Interviewer: We start with a nanobody against a carrier domain-containing protein from Pseudomonas.

The target sequence is: MSGFMSDDLECQVIQVLSGYLRVDRRTIKSDSRLVEDLCVDSVGVVEIVISINEAFGIDLPDADVTAWRTVGDICCLVRKCKWG

The starting design is: QVQLVESGGGMVQPGGSLRLSCAASGFTSSNSYSHWVRRAPGKGPEWVSTIEDDGGTIYYADSVKGRFTISRDNAKNTLYLQMNSLKPEDTALYYCAKAEYIEHHGPYLALYWGQGTQVTVSS

In silico complex, binder last:
């Protein structure tokens, strides 16, 4: 198995974001800030959550609401939903 | 603390109407956006409508334009969705969601969801 399997989640999240934002995925990094760097607004957050749920086969956590600042924060939420 | 509670769902025949409510409490910021999202049986979530909390811009998904109306009562901190001309395709669990900007060394986006209210449109 490749030693890069730990990065698959981040790559998938970035791929979802690049599709929504209509930008080259190479410009999106884990430390990219959703508001300041990527210009995500309130509608954008809802659409991103919807896209993430579909891509990873997860349900939005009802009781675990977190403030997202960066792409890495999204990755942490997805990892939490998949692994407990 | 933060709580969103939907109500007003039920069973209705095609062509009927329902009015959904979402009572919000416990929020620390007034500068936010309010949303309706729905999940149909066997499908992923679908965005329905958004209203800016300051009474500004309103947005609708193409599938509901002309039939659904989003509104707010700021005094009651309550969000509404008036659904007219309902179709079987509108059958879903309807959630309200609220996003607020939290300022702390830079803006954060916080997204909160309710438990949902079931709407069933069948003949």
């Amino acid at each position: 198995m490749s030693g890069f399997m730990s990065d698959d989640l981040e790559c998938q999240v970035i791929q979802v974001l690049s599709g929504y934002l209509r930008v080259d995925r190479r410009t999106i990094k884990s430390d990219s800030r959703l508001v300041e760097d990527l210009c995500v607004d309130s509608v954008g957050v809802v659409e991103i959550v919807i896209s993430i749920n579909e891509a990873f086969g997860i349900d939005l956590p009802d009781a675990d609401v977190t403030a997202w600042r960066t792409v890495g924060d999204i990755c942490c939420l997805v990892r939490k939903c998949k692994w407990g | 603390q933060v709580q969103l509670v939907e109500s007003g769902g039920g069973m209705v025949q095609p062509g009927g109407s329902l009015r959904l409510s979402c009572a919000a409490s416990g929020f620390t910021s007034s500068n936010s956006y309010s949303h309706w999202v729905r999940r149909a049986p066997g499908k992923g979530p679908e965005w329905v409508s958004t209203i800016e909390d300051d009474g500004g811009t309103i947005y609708y998904a193409d599938s509901v334009k002309g039939r659904f109306t989003i509104s707010r009562d700021n005094a009651k901190n309550t969000l509404y969705l008036q659904m007219n001309s309902l179709k079987p395709e509108d059958t879903a669990l309807y959630y309200c969601a609220k996003a607020e900007y939290i300022e702390h060394h830079g803006p954060y986006l916080a997204l909160y969801w309710g438990q949902g209210t079931q709407v069933t449109v069948s003949s």

How does it sit?

Designer: All structures and binding outcomes here are computed, not measured. The binder's CDR3 loop lies across target Val35, Val45, Val49 and the stretch from Val65 to Arg69, with binder Leu109 hydrogen-bonded backbone to backbone with target Trp68. In CDR1, Tyr33 and His35 meet the target helix at Ser42, while framework Arg39 forms a salt bridge with target Asp59. This design is our baseline until a variant outranks it.

Interviewer: Would a variant with H105F, G106E, L111R and Y112A be preferred over the baseline?

Designer: No, the baseline is predicted to bind better. Its Leu111 and Tyr112 rest against target Val49 and Val65. Adding charge and removing a ring there may spoil that hydrophobic fit, but the variant has no reliable pose to confirm it.

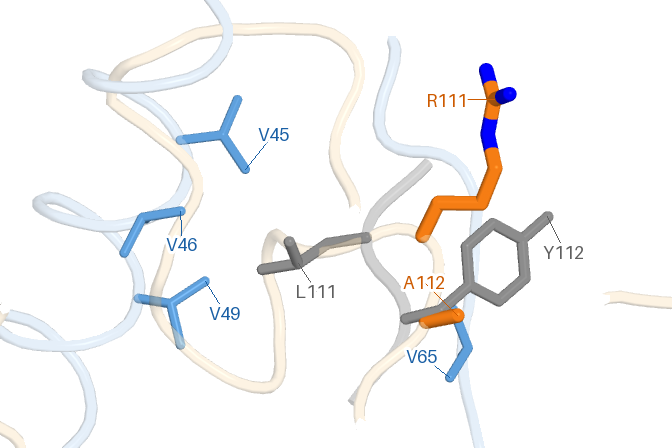
L111R and Y112A are overlaid on the earlier pose near target Val49 and Val65, with old side chains gray, new ones orange and target residues blue. Only one of the repeated predictions is pictured each time, with dashes for its possible hydrogen bonds; the text counts only contacts that most of the models share.

Interviewer: I need a binder at least as good as the baseline. Does Y33L with Y101N, Y108W and L111I clear that bar?

Designer: No, it falls short in the prediction. The baseline's Tyr33 meets target Ser42, and its Tyr108 lies against target Ala67 and Arg69. The variant cannot be placed confidently, so the cause stays open.

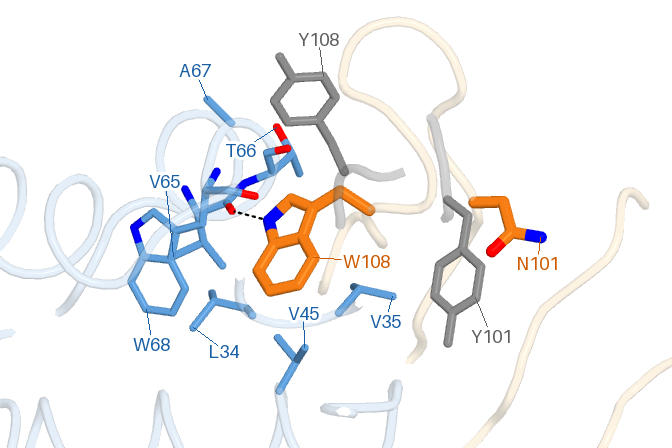
Y108W and Y101N appear with target Val35, Val45, Ala67 and Trp68.

Interviewer: Give a verdict on H104D: tighter, looser or the same?

Designer: Tighter, as modelled, so it becomes the baseline. In CDR3, His104 has no stable partner, whereas Asp104 makes a backbone hydrogen bond to target Arg69. A negative side chain plausibly suits that positive neighbour. Binder Trp113 also gains contact with target Pro61, though binder Leu111 leaves target Val49.

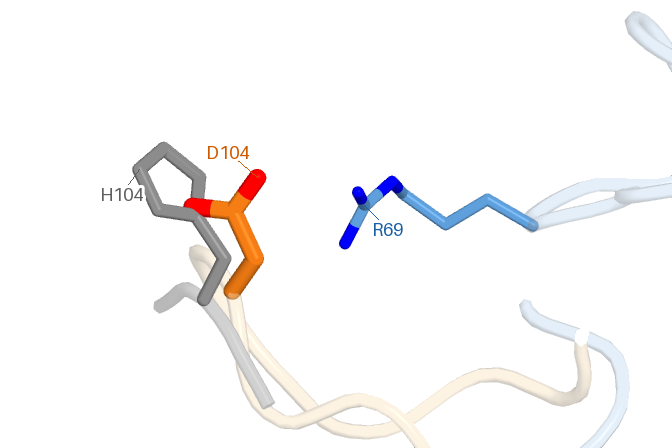
H104D is shown beside target Arg69.

Interviewer: Does D104F gain or lose affinity?

Designer: It loses predicted affinity, so Asp104 stays. Phenylalanine only grazes target Arg69, and the backbone hydrogen bonds from binder positions 104 and 106 to that arginine disappear. A bulky ring may keep this part of the loop from settling.

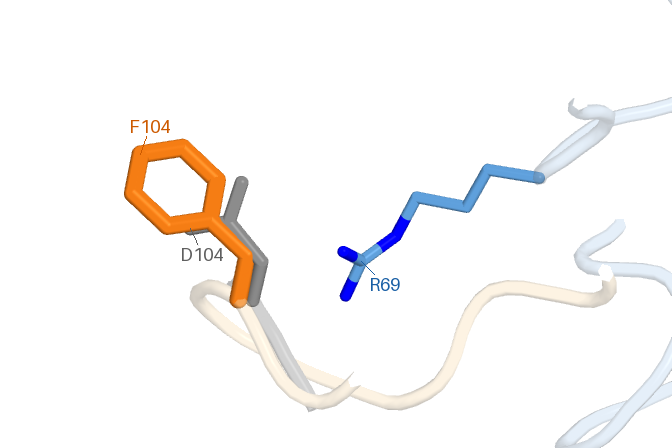
D104F is shown beside target Arg69.

Interviewer: Rank the combination of Y33M, D104E, Y108L and L109K against the baseline.

Designer: The baseline is predicted to bind far more strongly. Its Leu109 sits against target Val35, Asp41 and Val45, and burying a charged lysine between valines could be costly. With several substitutions and no trustworthy pose, that remains an inference.

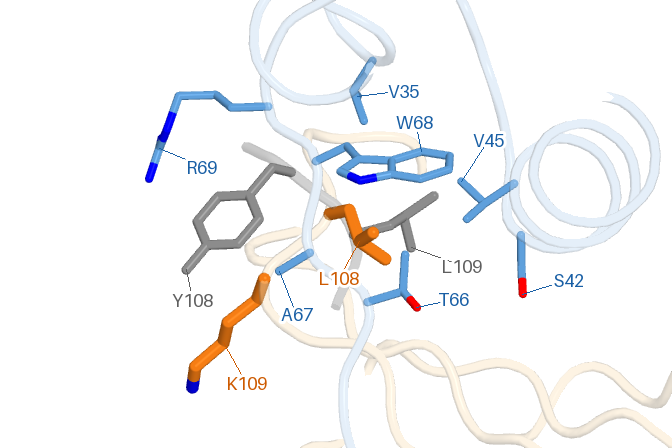
L109K and Y108L are overlaid on the earlier pose near target Val35, Val45, Ala67 and Arg69.

Interviewer: Does combining Y101L, L109Y and A110R reduce affinity?

Designer: No, it raises predicted affinity, and all three carry forward. Binder Tyr109 keeps the leucine's partners and adds target Ser42, hydrogen-bonding to its backbone. Binder Arg110 reaches target Val65, where alanine only brushed Thr66 and Ala67, while binder position 101 loses target Val35. No substitution can take the credit alone.

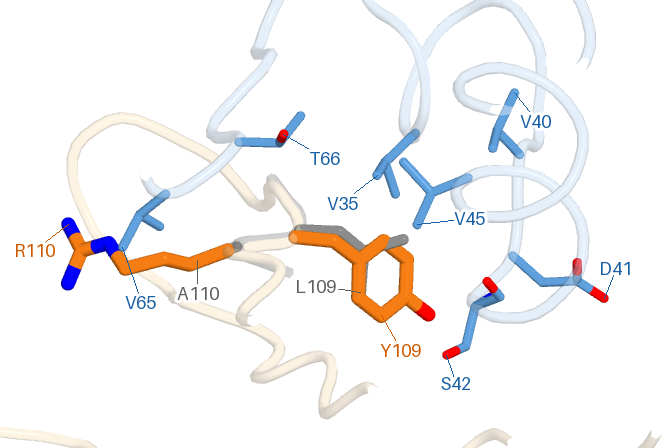
L109Y and A110R appear with target Val35, Ser42, Val45 and Val65.

Interviewer: Would Y33H with H35Y and Y112L be preferred over this baseline?

Designer: No, the baseline is expected to bind far better. Binder Tyr35 keeps a hydrogen bond to target Ser42 but loses Val43. Binder His33 hardly reaches Ser42, and Leu112 gives up the tyrosine's contact with target Val65. The interface seems to thin in several places.

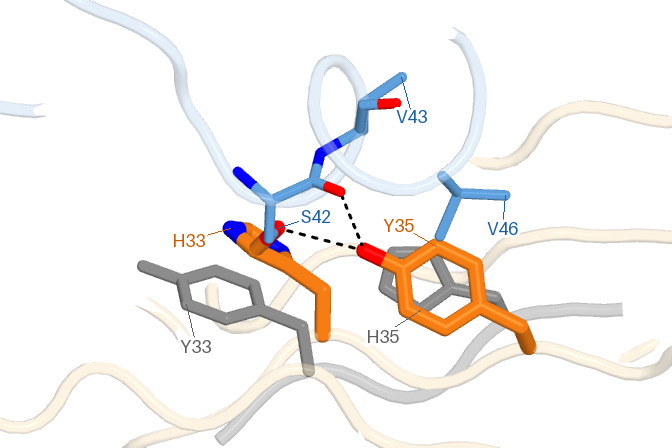
H35Y and Y33H appear with target Ser42, Val43 and Val46.

Interviewer: Does a trial of P107G, Y108R and Y109L at least match the baseline?

Designer: No, it is predicted to fall far short, and its pose is uncertain. Glycine may loosen the loop where Pro107 meets target Val35 and Glu36, and binder Arg108 could repel target Arg69.

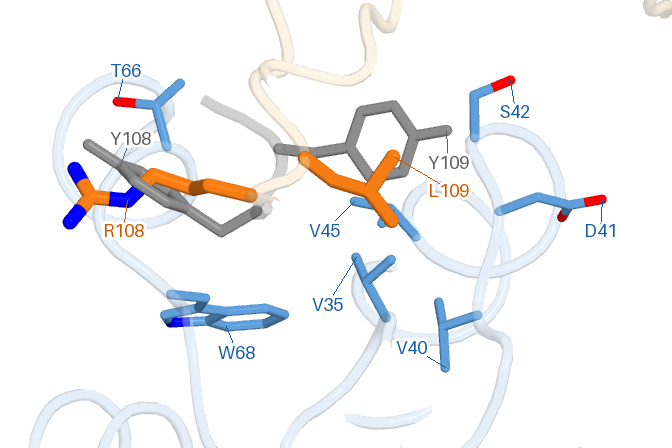
Y109L and Y108R appear with target Val35, Ser42, Val45 and Trp68.

Interviewer: And Y109L alone: tighter, looser or the same?

Designer: Much looser, by prediction. Leucine still touches target Val35, Asp41 and Val45, but loses the contact and hydrogen bond with Ser42. In this background, the tyrosine's reach appears to matter.

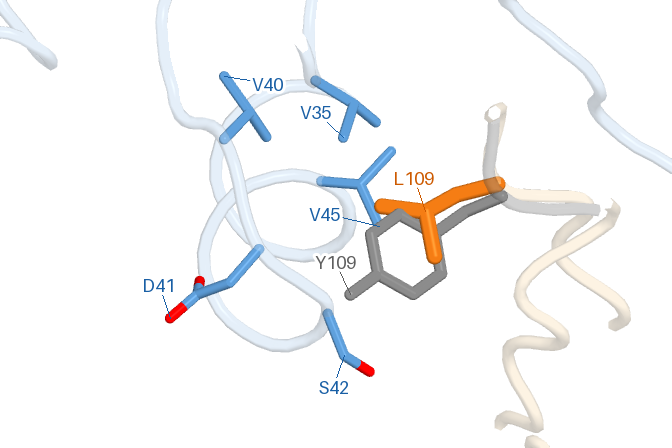
Y109L is shown among target Val35, Asp41, Ser42 and Val45.

Interviewer: Tell me whether Y33S, Y109L, R110A and Y112H together gain or lose affinity.

Designer: They gain predicted affinity and become the baseline. Binder Ser33 hydrogen-bonds to both the side chain and backbone of target Ser42, which binder His35 releases. Binder Leu109 now nestles among target Leu34, Val35, Val40, Asp41 and Val45, and pairs with the backbone of Trp68. Binder Ala110 and His112 only skim target Val65.

So a substitution that hurts alone can belong to a favorable set. Perhaps serine takes over at target Ser42 and frees leucine to settle differently, though this trial does not separate the effects.

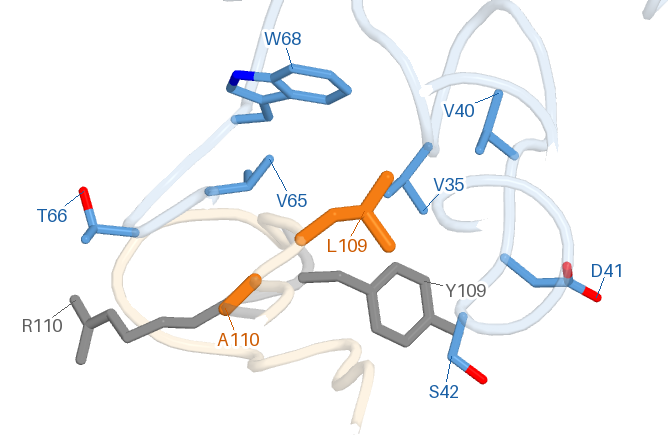
Y109L and R110A appear with target Val35, Val40, Val65 and Trp68.

Interviewer: Which binds more strongly, L101I or the baseline?

Designer: Neither; their predictions look equivalent, and Leu101 stays. This CDR3 position trades contact with target Val35 for Asp41, apparently an even exchange between side chains of the same size.

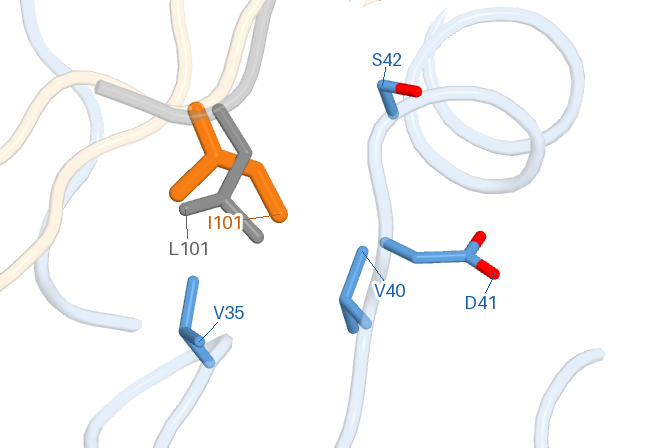
L101I is shown near target Val35 and Asp41.

Interviewer: Does H35F with A99H, G106Y and Y108I reduce affinity?

Designer: Yes, predicted affinity drops sharply. Binder Phe35 and His99 engage target Ser42, but the pose shifts and binder Ser33 loses its hydrogen bonds there. Binder Tyr106 touches target Arg69 without glycine's backbone bond, and position 108 moves from target Ala67 and Arg69 to Val45. The added bulk may push the binder out of register.

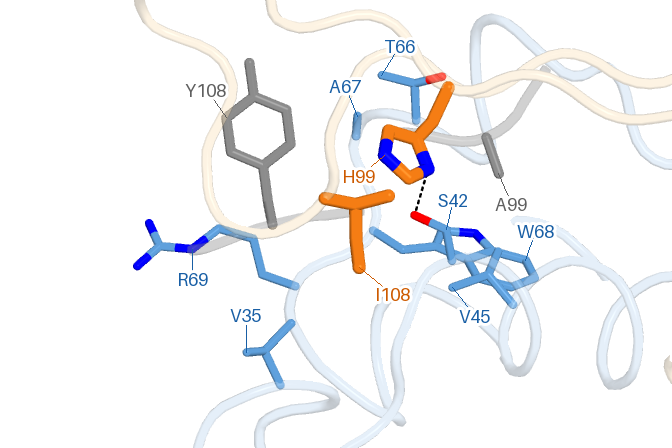
Y108I and A99H appear with target Ser42, Val45, Ala67 and Arg69.

Interviewer: Would D104T be preferred over the baseline?

Designer: No, neither is predicted to bind better, so Asp104 remains. Binder positions 104 and 105 lose their backbone hydrogen bonds to target Arg69 at no evident cost. Neither those bonds nor the charge looks essential here. Given histidine and phenylalanine, being small and polar may matter more.

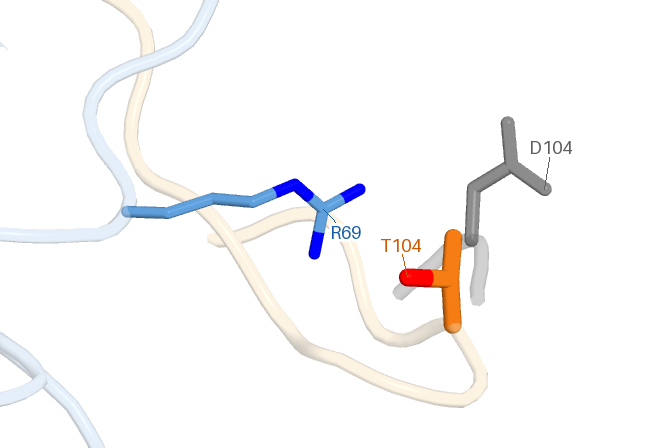
D104T is shown beside target Arg69.

Interviewer: Is L109A at least as good as the baseline?

Designer: No, its computed binding falls far short. Alanine keeps the backbone bond with target Trp68 and contact with Val45, but cannot reach Leu34, Val35, Val40 or Asp41. That suggests this largely hydrophobic pocket needs filling, and backbone pairing alone is insufficient.

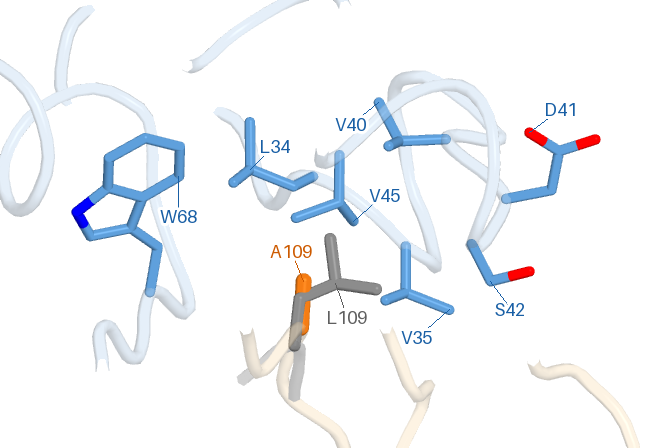
L109A is shown among target Leu34, Val35, Val40, Val45 and Trp68.

Interviewer: What is the verdict on H35Y, Y108N and A110F together?

Designer: Much looser, as modelled. Each finds partners: binder Tyr35 bonds to the target backbone at Ser42 and Val43, Asn108 bonds to target Arg69, and Phe110 covers target Val65 and Ala67. But binder Ser33 loses its bond to the Ser42 backbone, and Asp104 and His105 lose theirs to target Arg69. The new contacts may come at the expense of the overall fit.

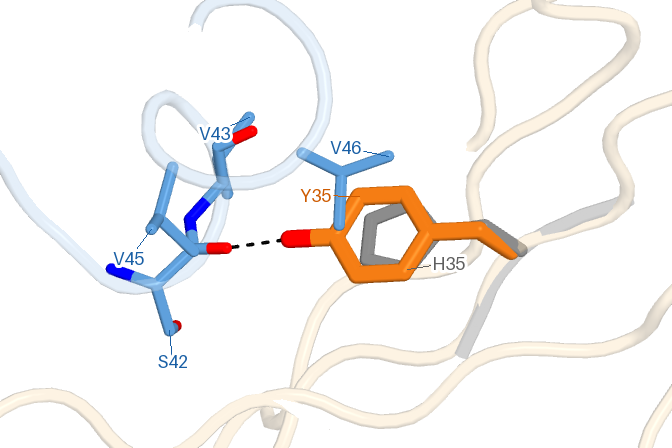
H35Y is shown near target Ser42, Val43 and Val46.

Interviewer: Does S32N with L109I and L111N gain or lose affinity?

Designer: It loses a great deal of predicted affinity, and no dependable pose emerges. The baseline's Ser32 is peripheral, but its Leu111 lies against target Val46, Val49 and Val65, a surface ill suited to polar asparagine. Isoleucine's branching might also fit poorly at binder position 109.

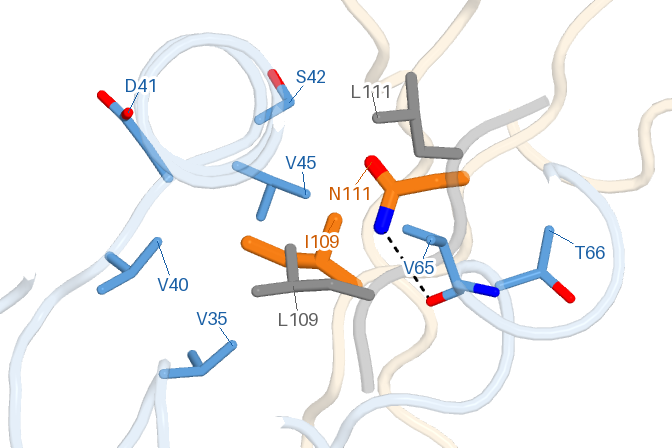
L109I and L111N appear with target Val35, Val40, Val45 and Val65.

Interviewer: Rank the variant with S33R, A99S, L101I and L111G against the baseline.

Designer: The baseline is far stronger in the prediction. The variant adopts a different pose, with its Arg33 and Ser99 engaging target Glu47 instead of Ser42. Its Ile101 and Gly111 have no lasting contacts. The arginine's new salt bridge apparently cannot make up for the lost hydrophobic packing and Ser42 bonds.

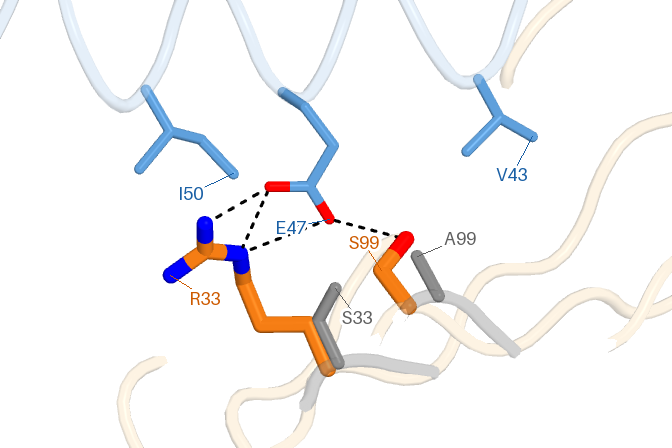
S33R and A99S appear near target Val43, Glu47 and Ile50, with the old binder overlaid on the new pose.

Interviewer: Does L109D reduce affinity?

Designer: Yes, the expected reduction is large. Aspartate leaves the leucine's pocket and only brushes the target from Val65 to Trp68. The pose shifts, breaking binder Ser33's bonds to target Ser42 and binder Arg39's salt bridge with target Asp59. A charge is probably unwelcome among those hydrophobic residues, especially beside target Asp41.

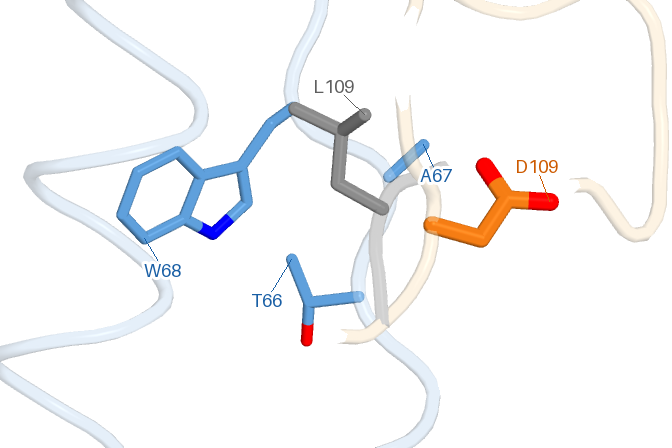
L109D appears near target Thr66, Ala67 and Trp68, with the old binder overlaid on the new pose.

Interviewer: Would A110L be preferred over the baseline?

Designer: No, the baseline is predicted to bind far better. Leucine presses on target Ala67, where alanine made only light contacts nearby. However, binder Leu111 loses target Val46 and its backbone pairing with Val65, and binder Asp104 loses its bond to target Arg69. Bulk may displace the loop in this background, although Arg110 was accommodated alongside Tyr109.

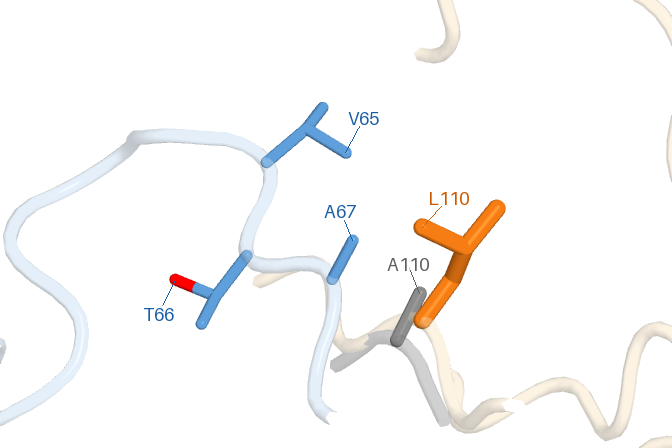
A110L is shown near target Val65, Thr66 and Ala67.

Interviewer: Which design ranks best overall?

Designer: The one carrying Y33S, Y101L, H104D and Y112H, with positions 109 and 110 back at their starting leucine and alanine. It is predicted to bind far better than the start, with a confidently modelled interface.

Its sequence is: QVQLVESGGGMVQPGGSLRLSCAASGFTSSNSSSHWVRRAPGKGPEWVSTIEDDGGTIYYADSVKGRFTISRDNAKNTLYLQMNSLKPEDTALYYCAKAELIEDHGPYLALHWGQGTQVTVSS

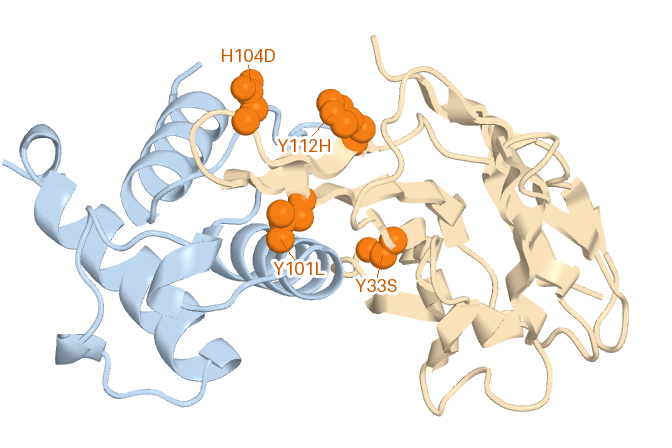
The final complex shows the target in pale blue and the binder in pale orange, with side chains that differ from the start as orange spheres.

Interviewer: What does this target want from a binder?

Designer: The predictions favor a hydrophobic CDR3 core held by backbone pairing. Binder Leu109 fills the pocket around target Val35 and Val45 and pairs with Trp68, while binder Leu111 covers target Val46 and Val49 and pairs with Val65. Beside them, binder Pro107 meets target Val35 and Glu36, and binder Tyr108 lies against target Ala67 and Arg69. Of these binder positions, only 109 is tested alone.

They also favor a hydrogen-bonding partner for target Ser42, here binder Ser33, and a small polar residue at binder position 104, near target Arg69. Position 101 accepts leucine or isoleucine. In the framework, Arg39 pairs with target Asp59, and Trp113 rests on target Val49, Leu60 and Pro61.

They disfavor a tiny or charged side chain at binder position 109, a ring at 104, and leucine at 110 beside Leu109. Combinations that put larger rings at 35 or replace Tyr108 or Leu111 also rank poorly. Each choice depends on its surroundings, since tyrosine is favored at 109 in one background while leucine occupies it in the best.